Tuning an antibody Fv against a glycosyl transferase family 3 N-terminal domain-containing protein

The starting design is an antibody Fv lying across a largely helical face of its target, a glycosyl transferase family 3 N-terminal domain-containing protein from unclassified candidate division NC10. Nobody has measured binding here; every structure and outcome is a computed prediction.

Target: MEENGIVELTRDEIVEMIERGAKHRLNMSARQLVEAYRSGRLENPGAVADLLAFASLLLESDPLFVPA

Starting design: VH: EVKLLESGGGLVKPGGSLKLSCTASGIDFDEDTMSWVRQIPEKRLEWVASILYNGHAIYPDSVAGRFTISRDNVRNILYLQMSSLRSEDTALYYCARGFSFDYWGQGTLVTVSS VL: DIVMTQAAFSNPVTLGTSASISCRSTKSLLQGGRPIIFYWYLQKPGQSPQLLIYQISDRYSGVPNRFSSSGSGTDFTLRISRVEAEDVGVYYCAQQLGLLLTFGGGTKLEIK

A model of the two together, with the target as the first chain:
Amino acid sequence: MEENGIVELTRDEIVEMIERGAKHRLNMSARQLVEAYRSGRLENPGAVADLLAFASLLLESDPLFVPA
Amino acid sequence: EVKLLESGGGLVKPGGSLKLSCTASGIDFDEDTMSWVRQIPEKRLEWVASILYNGHAIYPDSVAGRFTISRDNVRNILYLQMSSLRSEDTALYYCARGFSFDYWGQGTLVTVSS
Amino acid sequence: DIVMTQAAFSNPVTLGTSASISCRSTKSLLQGGRPIIFYWYLQKPGQSPQLLIYQISDRYSGVPNRFSSSGSGTDFTLRISRVEAEDVGVYYCAQQLGLLLTFGGGTKLEIK
């Protein structure tokens, strides 16, 4: 995973942060969050804007973005 | 009610140091990303630093290596330690919540001048 | 870095009419399946900025529905129907690709 500026987050750290935040705030997994966002079912995406920003650090080919 | 209040601004010479503080209330501070954003008077906004709930810090190249963002989750205080200050660092410095900046403080003025 | 470009001024508008504010990015903000991170802020005279729109078109809590936003790729537009006196101020767009956030230069909305 390519680092940007002085950010030193691994993929596993990024995914863990998304999972923790999604579970805590919405009782969702990271995959459920991404799917809800992409399908327009996420009613208040501003409340998880930081989690969505973390997801934007991942490669476009990342398993979180690939349909099961 | 959310309140963010910055302090610690002032006049400093180039090459100097200054530490800003932001007290926060009415938010779940220890769960939130917190950020500093600066505004050159009546002009441009520029993101300066963010710190995640777990202490990871993120900076743009313009301040990397010179500024350090930190947080005290017990007292709900956000800090910005600035060093090697330059004239282009002169700005009103805002404390803001998250990456969306859905809440902003009133700002504290930093002037870097000979 | 991604540069966000806005005209410094909109044409002055008559109260009750519509206004549009444009923002352009130097790089497409399309990210395949990744979220698009785009915001609009308003800074009223003498005040701190306030969030209006997140994720291109979602209004922040308490923002009137006469504010709407659309766009894709490199071109984004904020529309204000039935402009009111309280809408006076500077409007900023911002993007955050890979956690590196950049603002537009701001567009001042003036009332005739």
């Amino acid at each position: 995973m390519e680092e940007n500026g002085i950010v030193e987050l691994t993929r596993d750290e990024i995914v863990e942060m998304i999972e923790r935040g999604a579970k805590h705030r919405l009782n969702m997994s990271a995959r459920q969050l991404v799917e809800a966002y992409r399908s327009g079912r996420l009613e208040n995406p501003g409340a998880v804007a930081d989690l969505l920003a973390f997801a934007s650090l991942l490669l476009e080919s990342d398993p979180l973005f690939v349909p099961a | 009610e959310v309140k963010l209040l910055e302090s610690g601004g002032g006049l400093v010479k180039p090459g100097g140091s200054l530490k800003l503080s932001c007290t926060a209330s009415g938010i779940d501070f220890d769960e939130d990303t917190m950020s500093w954003v600066r505004q050159i008077p009546e002009k441009r906004l520029e993101w300066v630093a963010s710190i995640l709930y777990n202490g990871h810090a993120i900076y743009p190249d313009s301040v990397a290596g010179r500024f350090t963002i930190s947080r005290d989750n017990v007292r709900n205080i956000l800090y910005l330690q600035m060093s090697s200050l330059r004239s282009e660092d002169t700005a009103l410095y805002y404390c803001a919540r998250g990456f969306s900046f859905d809440y902003w403080g009133q700002g504290t003025l930093v002037t870097v001048s000979s | 870095d991604i540069v966000m470009t806005q005209a410094a001024f909109s044409n002055p508008v008559t109260l009750g009419t519509s206004a549009s504010i444009s923002c352009r990015s130097t790089k497409s903000l399309l990210q395949g399946g990744r979220p698009i991170i785009f915001y609009w802020y308003l800074q009223k005279p003498g005040q701190s900025p306030q969030l209006l729109i997140y994720q291109i078109s979602d209004r922040y809590s308490g923002v009137p529905n006469r504010f709407s936003s659309s766009g894709s790729g490199t071109d984004f537009t904020l529309r204000i129907s039935r402009v009111e006196a309280e809408d006076v101020g500077v409007y900023y767009c911002a993007q955050q690709l890979g956690l590196l956030l950049t603002f537009g230069g701001g567009t001042k909305l003036e009332i005739k």

Numbering runs sequentially along each chain, not by an antibody scheme, and residues without a heavy-chain or light-chain label are the target's. The heavy chain covers M17, R20, D50 and F54, while light-chain CDR-L1 stretches from Y37 to E60. Each round mutates the incumbent, the best design so far.

1. Heavy-chain Y53 rests on R20, and heavy-chain S100 grazes G46 and A49. Is heavy-chain Y53→D + S100→T a gain or a loss for binding? Seemingly neither; the prediction is a wash, and the incumbent stays. The threonine meets A49 and the aspartate forms a salt bridge with R20, but heavy-chain E31 loses its own bridge there, so the charge pairing may simply have moved.

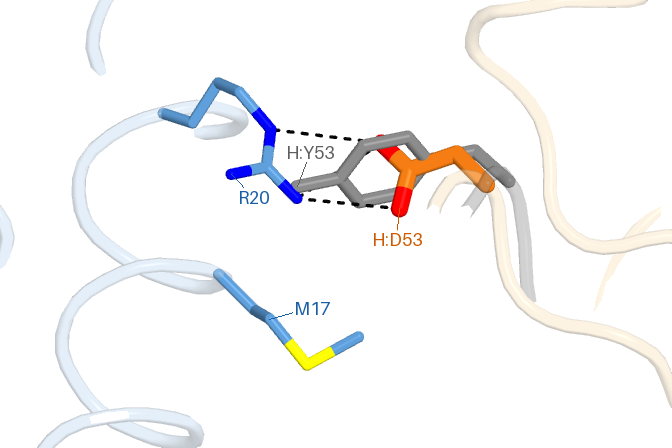
Heavy-chain Y53→D beside M17 and R20, with the old side chain gray, the new one orange and target residues blue. The close-ups each come from a single predicted structure, whose polar contacts are dashed; the text counts only contacts that most of the models share.

2. Light-chain G33 skims R38 and F65, and light-chain P35 sits on Y37, L52 and A55. Does light-chain G33→R + P35→W give the target a stronger partner? No, an equivalent one is predicted, and it is not kept. The pose shifts, and the tryptophan exchanges L52 for F65. Light-chain R34 loses hydrogen bonds and nears the like-charged R38, perhaps offsetting any new packing.

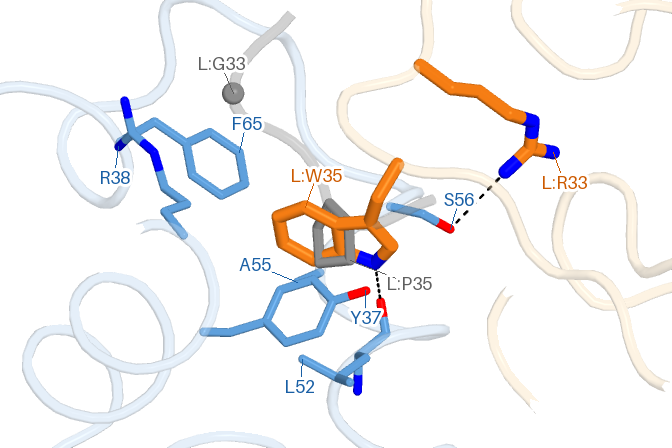
Light-chain G33→R + P35→W with Y37, R38, A55 and F65.

3. Light-chain Y54 hydrogen-bonds to N44 and covers P45 and G46; light-chain L99 contacts A53, F54 and L57. Does light-chain Y54→Q + L99→A bind more tightly or more loosely? It is modelled to bind about as well, so nothing changes. The smaller residues retain only G46 and a faint touch on L57, suggesting that the lost contacts are dispensable or compensated elsewhere.

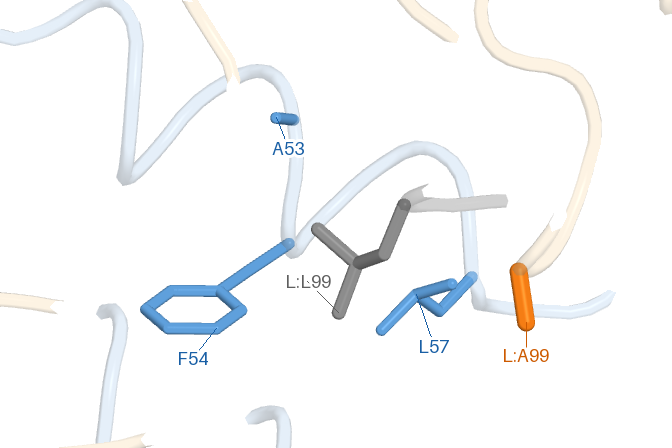
Light-chain L99→A beside A53, F54 and L57.

4. In CDR-L1, light-chain G32 just reaches E60, and light-chain G33 skims R38 and F65. What is the net effect of light-chain G32→V + G33→E? A net gain in predicted binding, making this the incumbent. The glutamate forms a salt bridge with R38 and leans on F65, while the backbone of light-chain residues 32 to 34 hydrogen-bonds to E60. Complementary charge and the removal of flexible glycines may together settle the loop.

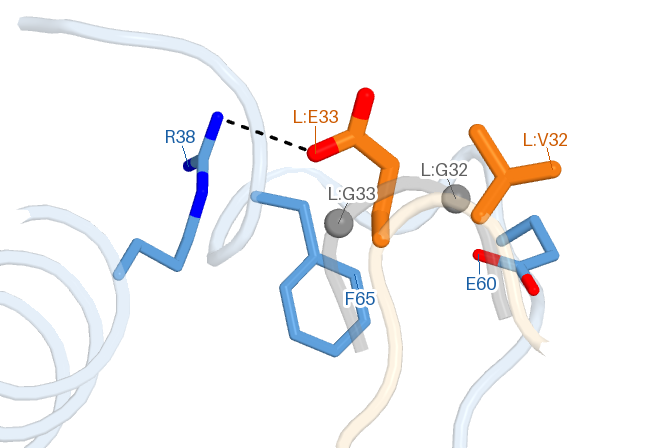
Light-chain G32→V + G33→E with R38, E60 and F65.

5. Light-chain R34 pairs with E60, hydrogen-bonds to the L58 backbone and lies against S56 and F65; light-chain I36 brushes Y37. Is light-chain R34→S + I36→S a stronger binder or a weaker one? A weaker one, by prediction, and it is dropped. The serines hardly reach the target, and neighbouring links to R38 and E60 vanish. Losing the long, positive arginine is a plausible cause, though the mutations are not separated.

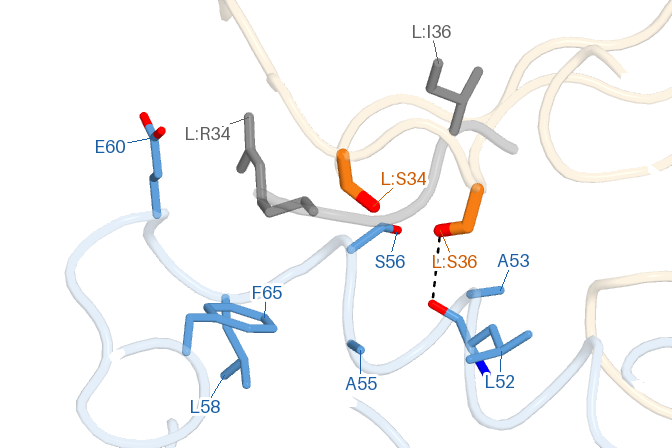
Light-chain R34→S + I36→S with S56, L58, E60 and F65.

6. Heavy-chain T33 lightly touches F54, as heavy-chain A57 does G5. Is heavy-chain T33→N + A57→G an upgrade or a downgrade? A predicted upgrade, and both mutations are carried forward. The asparagine's amide hydrogen-bonds to D50, while the glycine makes no lasting contact. Heavy-chain D30 and Y53 also gain hydrogen bonds along the helix from M17 to G21, suggesting a better-seated heavy chain.

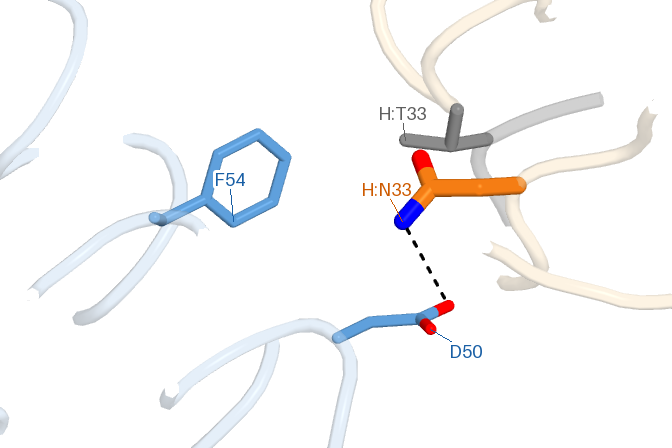
Heavy-chain T33→N beside D50 and F54.

7. Light-chain Q31 grazes E60, and light-chain P35 nestles among Y37, L52, A55 and S56. Would you call light-chain Q31→L + P35→F a gain or a loss? A large computed loss, so the incumbent stands. The phenylalanine reaches V34 and F65, but the leucine finds no partner and the loop loses backbone bonds to E60. Extra hydrophobic contact apparently cannot make up for a disturbed loop.

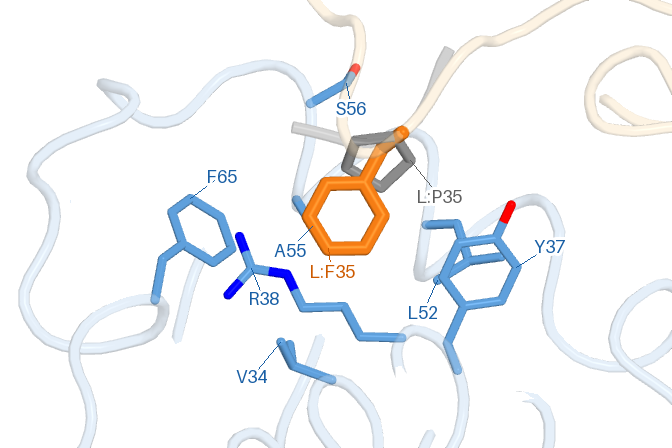
Light-chain P35→F among target V34, Y37, L52, A55 and F65.

8. Heavy-chain S100 skirts A49 and D50, while light-chain P35 occupies its patch around Y37 and L52. Does heavy-chain S100→D + light-chain P35→F make a stronger partner? No, a far weaker one is predicted, and it is discarded. The ring adds F65, but the aspartate stays unengaged and heavy-chain N33 loses its bond to D50. Repulsion between the acids may compound the loss of proline.

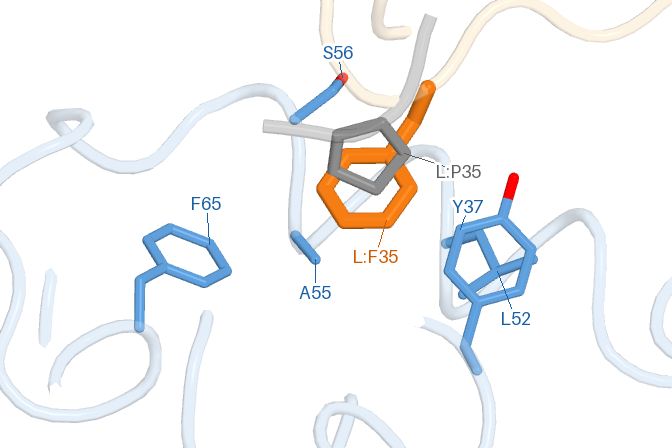
Light-chain P35→F with Y37, L52, A55, S56 and F65.

9. Heavy-chain G98 borders D50, and light-chain E33 engages R38, E60 and F65. Does heavy-chain G98→A + light-chain E33→D hold the target more tightly or more loosely? More loosely in the model, so the incumbent remains. The alanine adds no contact, and the aspartate loses the R38 bridge and E60 bond, probably because it is too short. Heavy-chain D32 also comes close to the like-charged D50.

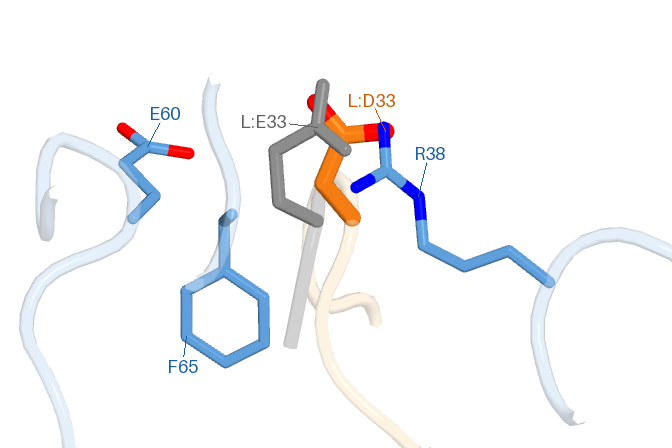
Light-chain E33→D with R38, E60 and F65.

10. Heavy-chain E31 bridges to R20 and contacts H24 and R25; light-chain R34 bridges to E60. What is the net effect of heavy-chain E31→Y + light-chain R34→H? A large net loss in predicted binding, and neither is kept. The tyrosine lies on R20 and H24, and the histidine on L57, L58 and L59. Both salt bridges give way to packing, which seems a poor trade at these charged sites.

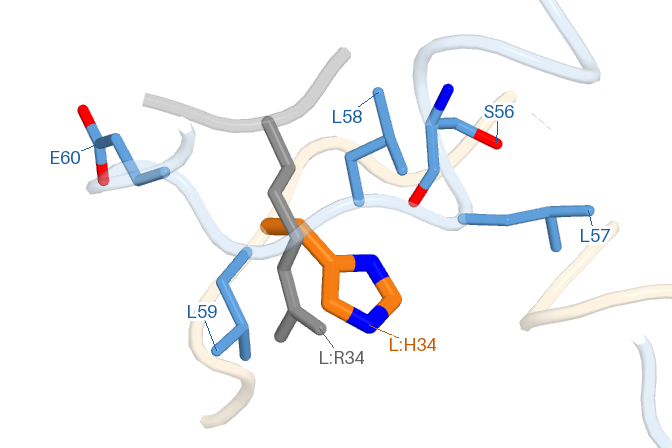
Light-chain R34→H near target S56 through E60, with the old binder laid onto the new pose.

11. Heavy-chain S100 sits at the edge of A49 and D50; light-chain P35 contacts Y37, L52, A55 and S56. Which describes heavy-chain S100→V + light-chain P35→A, stronger or weaker? Far weaker, as computed, and it is set aside. The valine meets A49, but the alanine keeps only S56, and loop bonds to E60 disappear. Proline may support the loop arrangement gained in round 4, which would explain why tryptophan is tolerated before then.

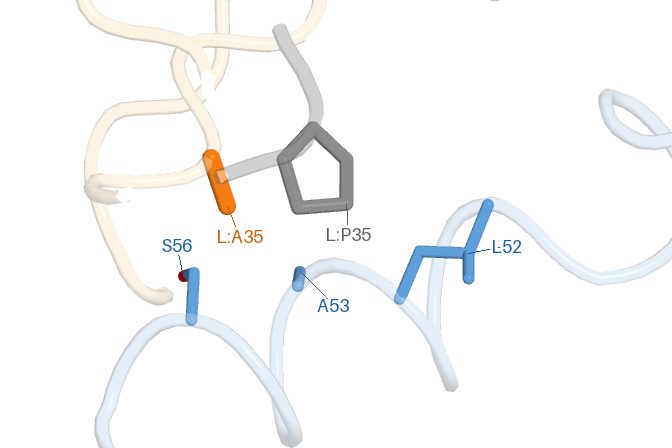
Light-chain P35→A near L52, A53 and S56, with the old binder laid onto the new pose.

12. Heavy-chain N54 rests on M17, and heavy-chain G98 borders D50. Is heavy-chain N54→T + G98→E an upgrade or a downgrade? A steep predicted downgrade, leaving the incumbent in place. The antibody cannot be placed reliably, so no contacts explain the result. A bulky acid beside D50 is one possible cause.

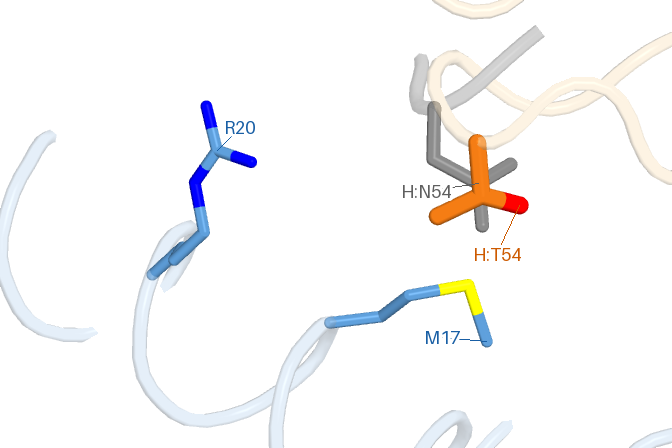
Heavy-chain N54→T beside M17 and R20.

13. Heavy-chain F99, in CDR-H3, lies against D50 and F54 and bonds to D50 through its backbone; light-chain G98 brushes L57. Is heavy-chain F99→L + light-chain G98→Q a gain or a loss? Seemingly a gain, by prediction, and it becomes the incumbent. The leucine keeps those contacts, the glutamine only skims V7, S56 and L57, and the heavy-chain S100 backbone now bonds to D50. A smaller side chain may let CDR-H3 settle closer, but either mutation could be responsible.

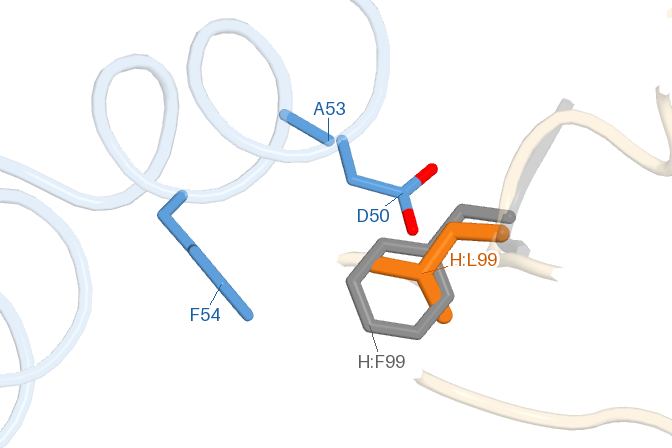
Heavy-chain F99→L with D50, A53 and F54.

14. Heavy-chain G57 has no regular partner, and heavy-chain I58 touches V7. Does heavy-chain G57→A + I58→L offer the target a stronger partner? No, the model finds an equivalent one, and the incumbent stays. The alanine remains unengaged and the leucine still covers V7, which appears to accept either hydrophobic shape.

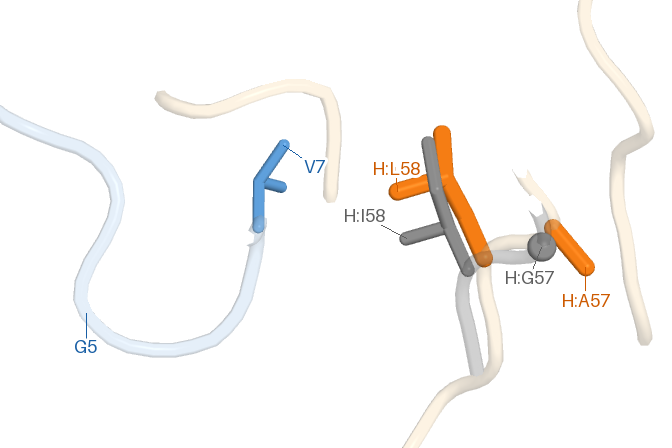
Heavy-chain G57→A + I58→L beside G5 and V7.

15. Heavy-chain H56 leans on L9, next to the unengaged heavy-chain G57. Does heavy-chain H56→K + G57→A bind more tightly or more loosely? Neither; it is expected to bind about as well and is not adopted. The lysine keeps L9, bonds to the E8 backbone and bridges to E13. The cost of ordering and desolvating a lysine may cancel those additions.

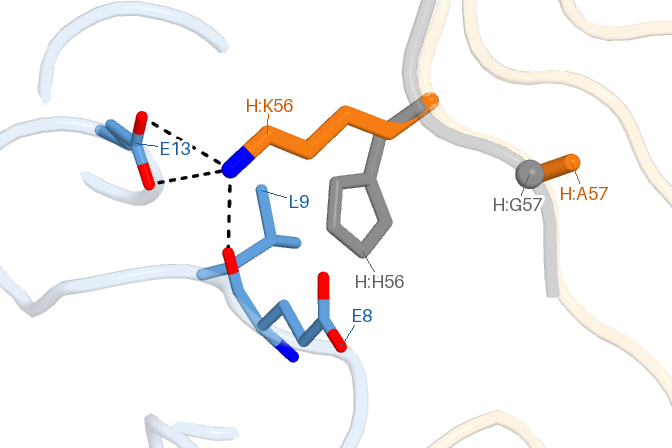
Heavy-chain H56→K + G57→A with E8, L9 and E13.

16. Heavy-chain D32 forms a salt bridge with R25, while heavy-chain G57 stands clear of the target. What is the net effect of heavy-chain D32→Y + G57→A? No net effect is predicted, so the incumbent holds. The tyrosine lies against R25, and that packing plausibly substitutes for the charge pair.

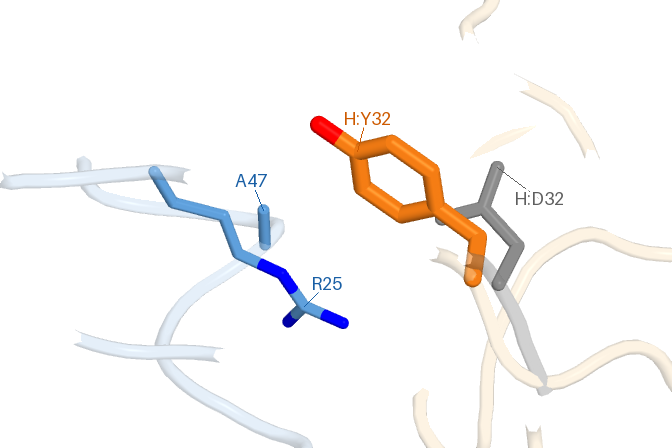
Heavy-chain D32→Y with R25 and A47.

The best design comes from round 13 and is predicted to bind far better than the start, with a confidently modelled interface. It carries heavy-chain T33→N + A57→G + F99→L and light-chain G32→V + G33→E + G98→Q.

Final design: VH: EVKLLESGGGLVKPGGSLKLSCTASGIDFDEDNMSWVRQIPEKRLEWVASILYNGHGIYPDSVAGRFTISRDNVRNILYLQMSSLRSEDTALYYCARGLSFDYWGQGTLVTVSS VL: DIVMTQAAFSNPVTLGTSASISCRSTKSLLQVERPIIFYWYLQKPGQSPQLLIYQISDRYSGVPNRFSSSGSGTDFTLRISRVEAEDVGVYYCAQQLQLLLTFGGGTKLEIK

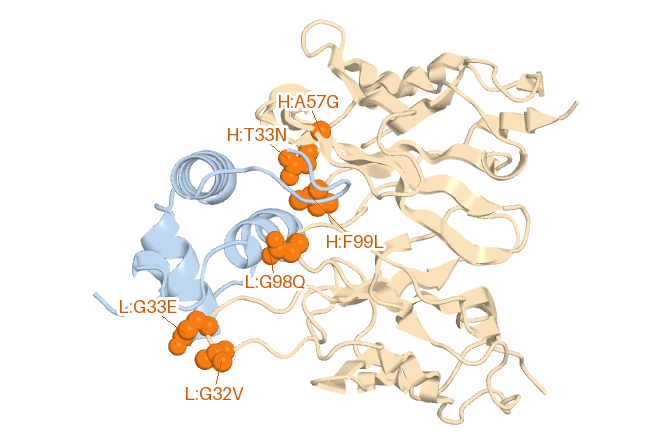
The final complex, with the target pale blue, the binder pale orange and side chains that differ from the start as orange spheres.

What does this target want? Because mutations come in pairs, individual preferences are inferences. In CDR-L1, the predictions favor a backbone held against E60, with valine at light-chain 32, a glutamate long enough to reach R38 at 33, arginine at 34 to pair with E60, and proline at 35 against Y37 and L52. Around D50 and F54, they favor a neutral hydrogen-bond donor at heavy-chain 33, glycine at 98, leucine at 99 and a small polar residue at 100. They also favor keeping an acid opposite R20, as heavy-chain E31 provides.

The predictions argue against placing acids in CDR-H3 beside D50, shortening the charged residues of CDR-L1, or replacing its proline once the loop is seated. Heavy-chain 32 and 56 to 58 tolerate the changes tried, but new contacts there bring no predicted gain.